Target, a DUF4382 domain-containing protein from Roseivirga: MKKLILSTFALLLVLSCSDEPAPFEAYPQTHDIRFTIEASDKRGSEIDLDIEGDNLDISWRSSSNDNLPLDISYPNTTVAYLTIATINYRDLSEVQVGVPFEPYTIKMTIRVDDEIVESKEVTISESGQVDFVNYSFQ

Starting binder, a nanobody: QVQLVETGGGLVQPGGSLKLSCAASGSIDNFQVVGWYRQAPGKQRELVATMMRFGSIHSEDSVKGRFTISRDNAKNTVYLQMNSLKPEDTAVYYCNAQDRYDSSDEYWGQGTQVTVSS

Computed backbone of the complex, before any changes:
Amino acid sequence: MKKLILSTFALLLVLSCSDEPAPFEAYPQTHDIRFTIEASDKRGSEIDLDIEGDNLDISWRSSSNDNLPLDISYPNTTVAYLTIATINYRDLSEVQVGVPFEPYTIKMTIRVDDEIVESKEVTISESGQVDFVNYSFQ
Amino acid sequence: QVQLVETGGGLVQPGGSLKLSCAASGSIDNFQVVGWYRQAPGKQRELVATMMRFGSIHSEDSVKGRFTISRDNAKNTVYLQMNSLKPEDTAVYYCNAQDRYDSSDEYWGQGTQVTVSS
Repeated sequence: MKKLILSTFALLLVLSCSDEPAPFEAYPQTHDIRFTIEASDKRGSEIDLDIEGDNLDISWRSSSNDNLPLDISYPNTTVAYLTIATINYRDLSEVQVGVPFEPYTIKMTIRVDDEIVESKEVTISESGQVDFVNYSFQ
Repeated sequence: QVQLVETGGGLVQPGGSLKLSCAASGSIDNFQVVGWYRQAPGKQRELVATMMRFGSIHSEDSVKGRFTISRDNAKNTVYLQMNSLKPEDTAVYYCNAQDRYDSSDEYWGQGTQVTVSS
């Protein structure tokens, strides 16, 4: 009985000395998550935002073509290990027969606790072009 | 690596229909975007239709109302239903997908020929 208690205490002390959590063992975490899209031109678009993980499924879907610039925040969001935040973009520029597509740029940014964790600048060069950026909580 | 294989192309009369299939070697739930592109002889490849993982669909204006993209996650297959076909729809049709977890990972099929002529 006393030997088992001493062994258990020694094991707890070893675990305490090595109990600095690995990143995945420190979950769940609570964060402020912010999505922004800037554009060089006023264009029609379709935008989807997602935060998906264990017991979490936050989504936002654009309801019109007039979405730029975009700035949407999800404060105090509790995320599990490997939760993924995603910005999805689709160009919906008006297409006219015989008129070349005018390229423009977008900048998609994901911020966590006011820090940029992902940013992607993309040249949109054709009608209906899609792109996305994501960040995995690890 | 994921492989994409297109089938269902062929020769069809104007006004006819075809259904293209794109079989993936892995789960298509791992794709953020799936789509169909086409390339006619001497032309650049152009977008035909895309579907985002959540089911949102875009189609090029020239095919809107005639072509419908769809998917069957259980079969890991993406489809393009093509109705009211015109000679200008003649092209090689390619399936495309972008990985959900790495936006730099993009997959292309080898293509299937669609020919619309009388």

The site lay mostly on the target's strands, where an acidic row (Glu46, Asp48, Asp50, Glu52) accompanied Arg61, Asn88, Arg90 and the nonpolar Ile84, Val130 and Phe132. The binder's CDR2 loop covered the charged portion, while CDR1 and CDR3 reached the nonpolar residues. Numbering is sequential along each chain and follows no antibody scheme. Every structure and binding outcome described here was computed, not measured.

The first candidate was Y101R+D102G in CDR3, where Tyr101 rested on target Ile84 and Asp102 grazed target Asn134. These substitutions were predicted to disfavor binding relative to the starting design. No reliable pose emerged, so contacts could not explain the loss.

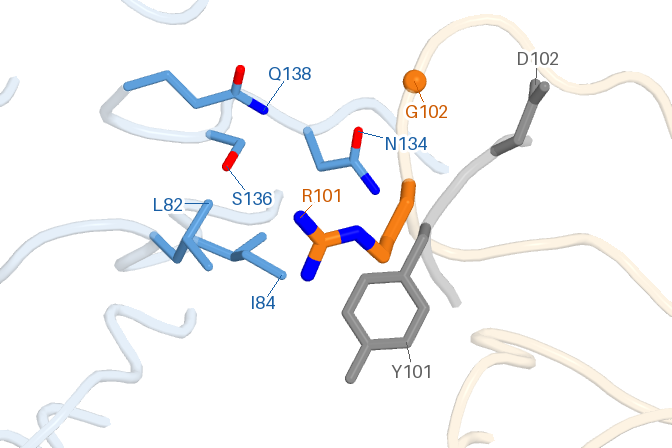
Y101R+D102G near target Ile84 and Asn134, with old side chains gray, new ones orange and target residues blue. Each close-up shows one of several predicted models, with close polar atoms joined by dashes; the text counts only contacts that most of the models share.

V33F+R100H changed binder Val33, which lay against target Val130, and binder Arg100, which formed a salt bridge with target Glu52 and a backbone hydrogen bond to target Asn134. The pair rendered the binder less potent in the prediction, and its placement was uncertain. Crowding by phenylalanine or loss of arginine's charge could have been responsible.

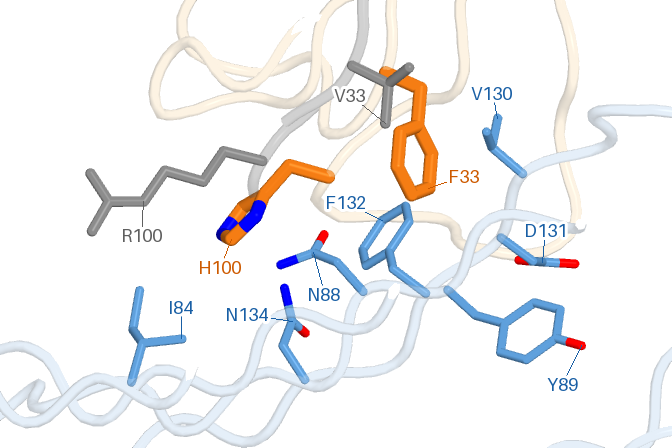
V33F+R100H beside target Asn88, Val130, Phe132 and Asn134.

Q98P+D102S replaced binder Gln98, which leaned on target Phe132, and binder Asp102, at the edge of target Asn134. This candidate was predicted to bind more strongly than the start and became the current lead. Pro98 kept the contact with target Phe132, and Ser102 made a backbone hydrogen bond to target Asn134. Binder Val33 and Met52 gained contacts with target Asn88 and Glu46, respectively, while binder Ser103 left target Phe132. Proline may have stiffened the loop, or removing a negative charge may have suited this acidic target.

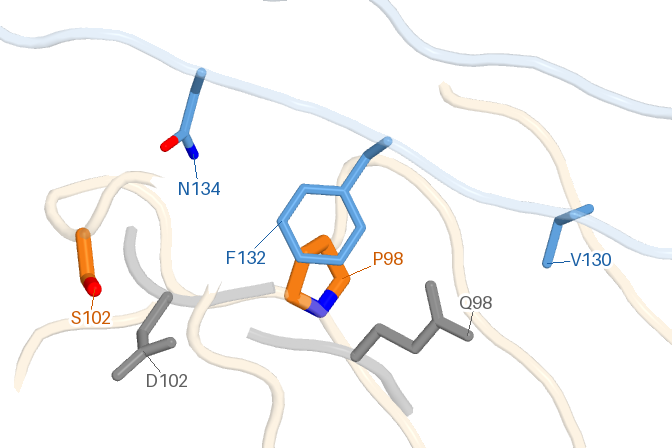
Q98P+D102S with target Val130, Phe132 and Asn134.

S56A+I57V altered CDR2, where Ser56 hydrogen-bonded to target Glu46 and Arg90, and both Ser56 and Ile57 made backbone hydrogen bonds to that arginine. With these substitutions, the binder's modelled hold loosened greatly, leaving no dependable pose. Alanine lacks serine's hydroxyl, a plausible cause, although the valine may have contributed.

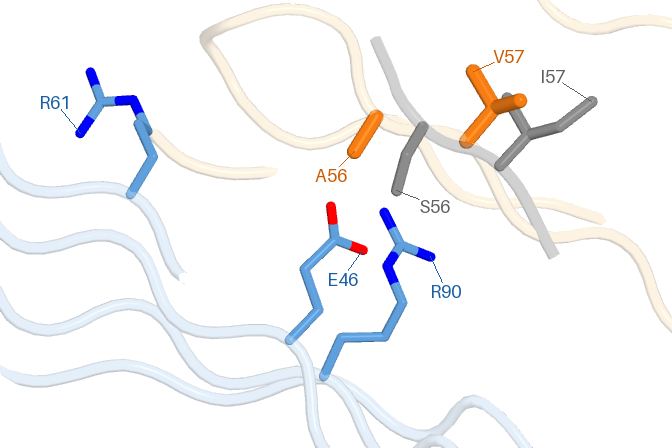
S56A+I57V near target Glu46, Arg61 and Arg90.

T50L changed only binder Thr50, which in the current lead sat against target Val130. Predicted binding trailed that of the lead by a wide margin, and the binder could not be placed reliably. The position probably had little room for leucine, needed threonine's hydroxyl, or both.

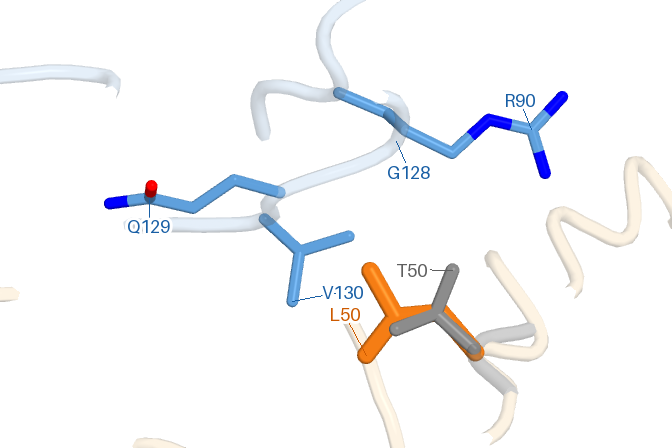
T50L laid onto the earlier design's pose, with target Arg90, Gly128 and Val130.

F54Y+S103L involved binder Phe54, lying against target Arg61, and binder Ser103, which had a backbone hydrogen bond to target Asn134. The computed consequence was greatly weakened binding. Without a trustworthy pose, this candidate alone could not show which substitution was at fault.

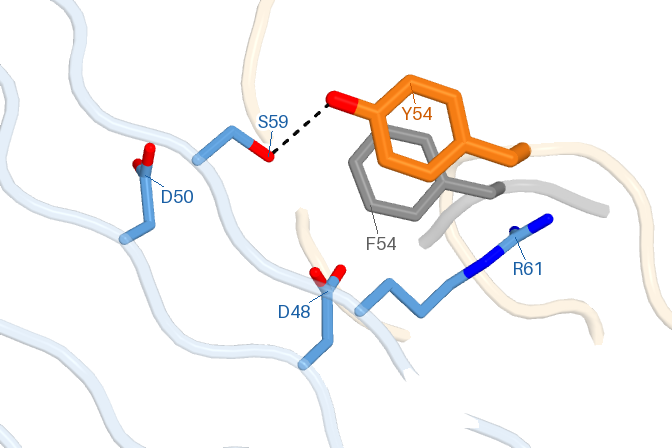
The F54Y substitution of this pair, among target Asp48, Asp50, Ser59 and Arg61.

T50V+I57L returned to binder Thr50, on target Val130, and binder Ile57, with its backbone bond to target Arg90. The pair was predicted to disfavor binding strongly and gave no settled pose. Valine is about the size of threonine but has no hydroxyl, hinting that polarity mattered here, though I57L confounded the comparison.

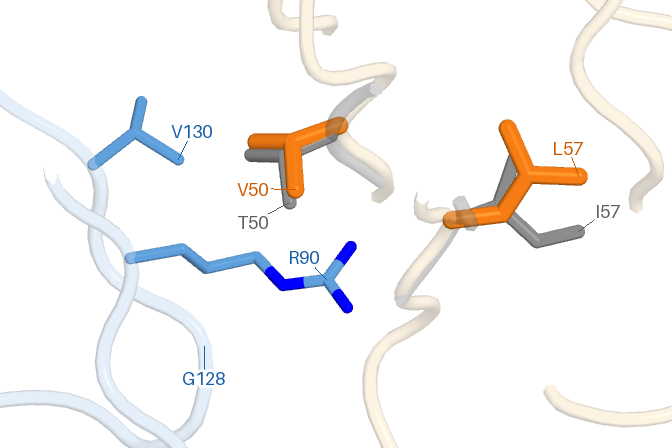
T50V+I57L laid onto the earlier design's pose, with target Arg90, Gly128 and Val130.

M52L+F54W replaced binder Met52, which spanned target Glu46, Asn88, Tyr89 and Arg90, and binder Phe54, on target Arg61. It left the binder with lower predicted potency than the current lead. Leu52 retained only target Arg90, and Trp54 reached nothing beyond target Arg61. Elsewhere, binder Gln32 met target Thr86 and binder Thr50 bonded to target Arg90, but binder Val33 lost target Asn88. Branched leucine probably could not follow the surface as flexible methionine had.

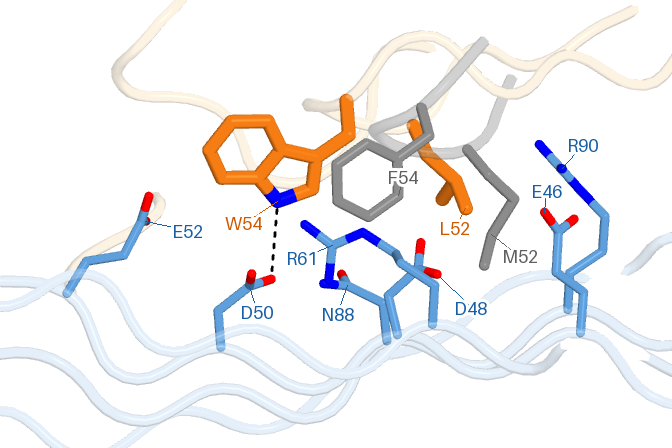
M52L+F54W with target Glu46, Arg61, Asn88 and Arg90.

F54Y alone added a hydroxyl to the binder ring resting on target Arg61. This variant was computed to bind more strongly than the current lead and replaced it. Tyr54 kept that contact, added target Asp48 and Asp50, and hydrogen-bonded to the latter, apparently outweighing the loss of binder Ser102's backbone bond to target Asn134. Because F54Y+S103L had been made from the same lead, its poor showing now pointed to S103L.

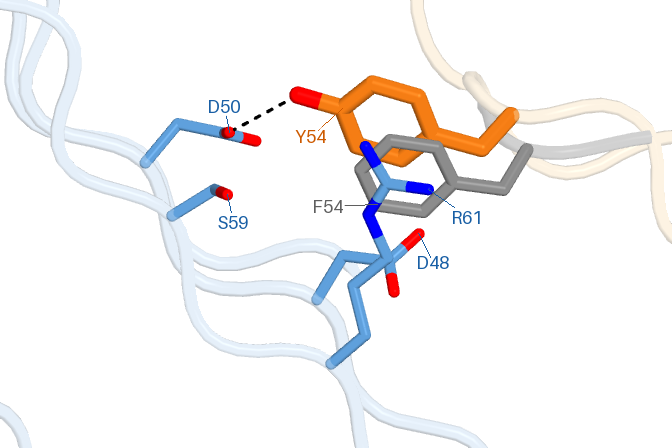
F54Y among target Asp48, Asp50, Ser59 and Arg61.

Y54H then exchanged that tyrosine, with its contacts to target Asp48, Asp50 and Arg61, for a smaller ring. With histidine present, the predicted hold loosened. His54 hydrogen-bonded to target Glu46 and Asp48 and still met Arg61, but no longer reached Asp50, and binder Thr50 lost its bond to the backbone of target Gly128. The new hydrogen bonds apparently did not make up for tyrosine's reach.

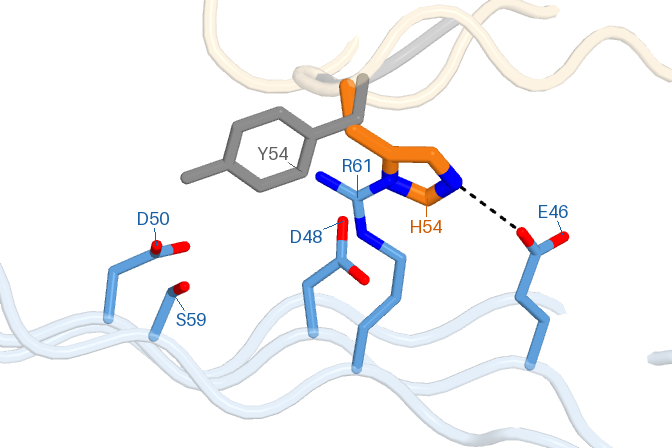
Y54H with target Glu46, Asp48, Asp50 and Arg61.

I57Q+H58K changed binder Ile57, backbone-bonded to target Arg90, and binder His58, which lay on target Arg90, Ser127 and Gly128 and bonded to that serine's backbone. Modelled binding trailed that of the current lead. Gln57 only brushed target Arg90, while Lys58 lay along target Arg90 and Leu92. Binder Thr50 traded its bond to target Gly128 for bonds to Arg90, and binder Tyr54 lost target Asp48. Letting go of target Ser127 and Gly128 may have been the main cost.

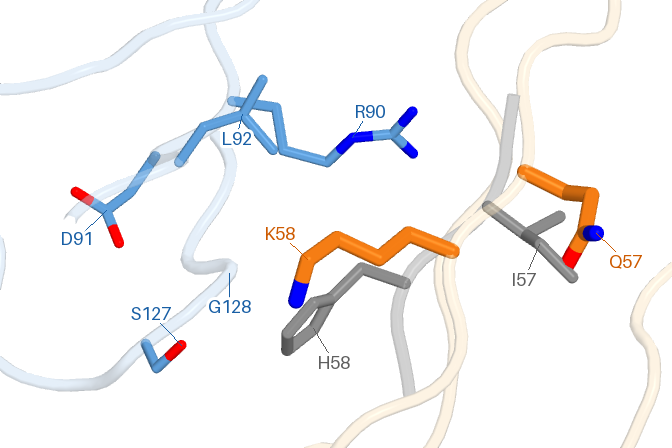
I57Q+H58K near target Arg90, Leu92, Ser127 and Gly128.

S56G+S103N replaced two binder serines: Ser56, bonded to target Glu46 and Arg90, and Ser103, bonded to the backbone of target Asn134. The predicted consequence was much weaker binding. Gly56 scarcely met its former partners, and binder Arg53 lost its salt bridge to target Asp50. Asn103 found target Glu118, Tyr135 and the backbone of Ser136, but these gains seemingly could not offset the losses in CDR2.

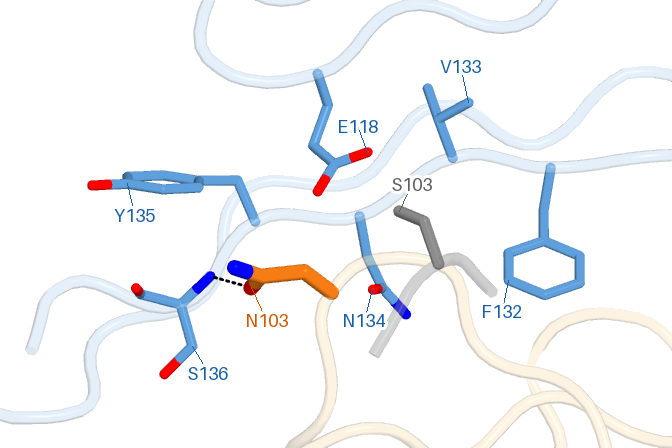
The S103N substitution of this pair, with target Glu118, Asn134, Tyr135 and Ser136.

S56D+S102D put aspartates at binder Ser56, the partner of target Glu46 and Arg90, and binder Ser102, which now only skimmed target Phe132 and Asn134. Together they heavily disfavored predicted binding, and no credible pose remained. Repulsion between Asp56 and target Glu46 was one possible explanation, though neither substitution was tested alone.

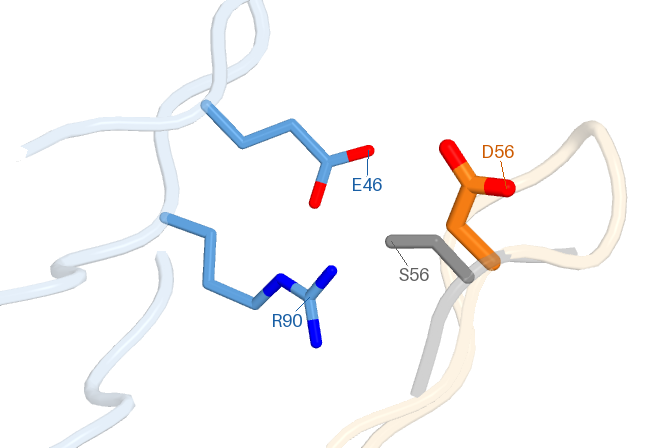
The S56D substitution of this pair, beside target Glu46 and Arg90.

Q32N+Y101R altered binder Gln32, by then hydrogen-bonded to target Asn134, and binder Tyr101, on target Ile84. The pair rendered the binder more potent in the prediction, and this candidate became the current lead. Asn32 settled against target Asn88, and Arg101 still lay on target Ile84. Binder Asp99 and Ser103 lost bonds to target Asn134, and binder Arg100 left target Ile84, so the contacts did not readily explain the gain. Added positive charge may have helped, in which case the earlier Y101R+D102G result perhaps reflected the glycine or the different background.

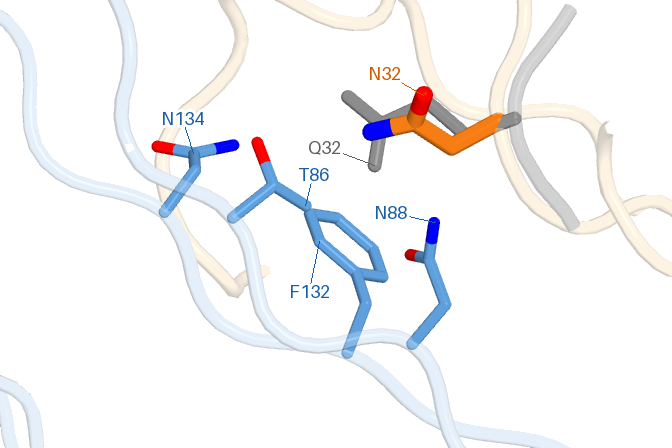
The Q32N substitution of this pair, with target Thr86, Asn88, Phe132 and Asn134.

E106R reversed the charge of binder Glu106, which had no steady contact with the target. The variant was expected to bind far less strongly than the current lead. Arg106 formed a salt bridge with target Glu126, but the pose shifted. Despite some other new contacts, binder Leu47 lost its backbone bond to that glutamate, and binder Arg53 and Tyr54 lost their polar links to target Asp50. The new bridge probably drew the binder out of a better arrangement.

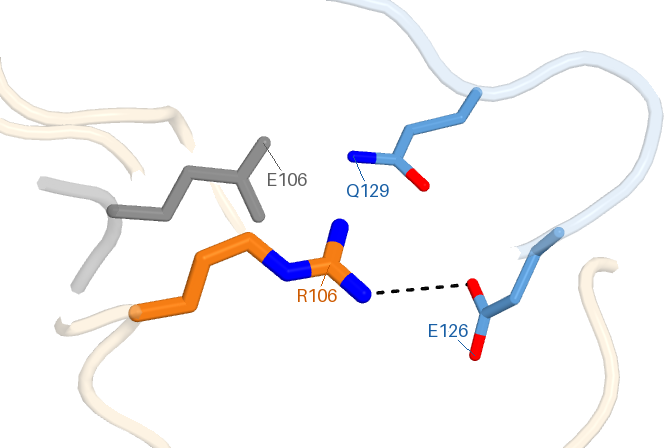
E106R with target Glu126 and Gln129, the old binder laid onto the new pose.

M52Y+I57D replaced binder Met52, nestled among target Glu46, Asp48, Asn88, Tyr89 and Arg90, and binder Ile57, now only lightly touching that arginine. With both present, the computed hold loosened sharply and the pose became uncertain. A rigid ring may not have fitted methionine's space, and another acid may have been unwelcome.

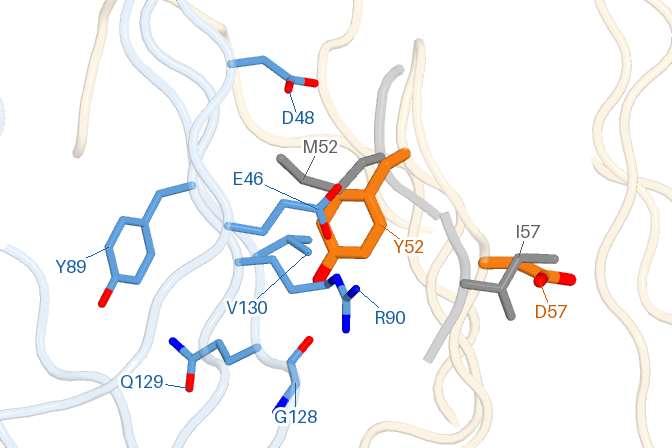
M52Y+I57D laid onto the earlier design's pose, with target Glu46, Asp48, Tyr89 and Arg90.

T50L+I57L changed binder Thr50, which touched target Val130 and bonded to the backbone of target Gly128, along with binder Ile57, at the fringe of target Arg90. Predicted binding fell far behind that of the current lead, with no reliable placement. Since T50L alone had fared similarly, it was the likelier cause.

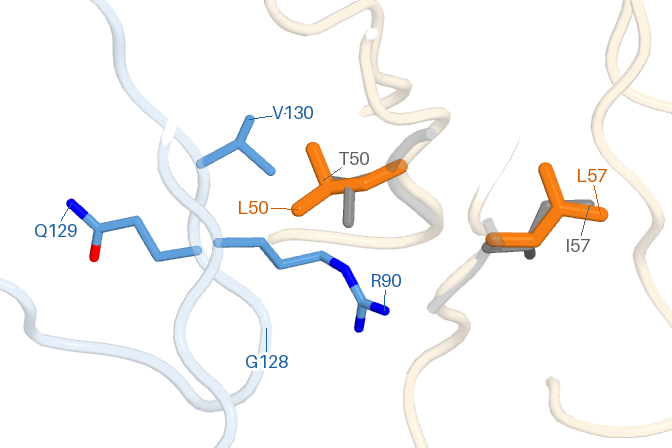
T50L+I57L laid onto the earlier design's pose, with target Arg90, Gly128 and Val130.

The best design overall carried Q32N+F54Y+Q98P+Y101R+D102S. Its interface was confidently modelled, and its predicted binding was far better than that of the start.

Final binder: QVQLVETGGGLVQPGGSLKLSCAASGSIDNFNVVGWYRQAPGKQRELVATMMRYGSIHSEDSVKGRFTISRDNAKNTVYLQMNSLKPEDTAVYYCNAPDRRSSSDEYWGQGTQVTVSS

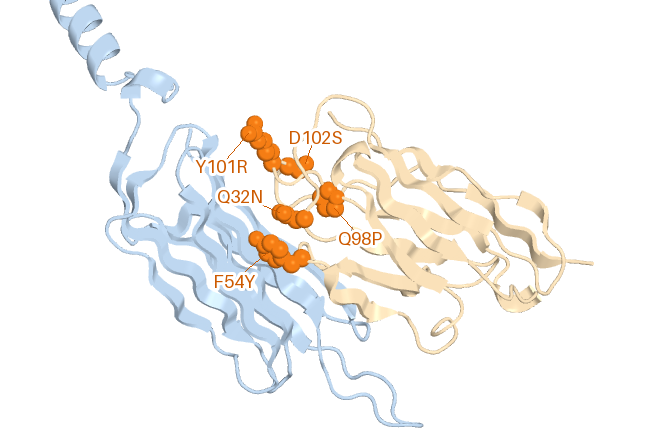
The final complex, target pale blue and binder pale orange, with side chains that differ from the start as orange spheres.

The predictions favored a binder anchored through CDR2. That meant a small, hydroxyl-bearing Thr50 by target Gly128 and Val130, a flexible Met52 across the strands, and Tyr54 reaching from target Arg61 to Asp50. It also meant Ser56 bonded to target Glu46, and His58 against target Ser127 and Gly128. Binder Arg53 and Arg100 supplied positive charge to the target's acidic row, while binder Val33, Pro98 and Arg101 covered target Val130, Phe132 and Ile84, respectively. In the binder, Pro98 with Ser102 and Asn32 with Arg101 were supported only as pairs.

Single substitutions argued against leucine at binder position 50, histidine at 54 and arginine at 106. Paired ones cautioned, less directly, against replacing the binder's Met52, Ser56, Ile57, His58 or Arg100, enlarging its Val33 or Ser103, and adding acids to CDR2. New contacts were generally not favored when they came at the cost of CDR2's existing ones.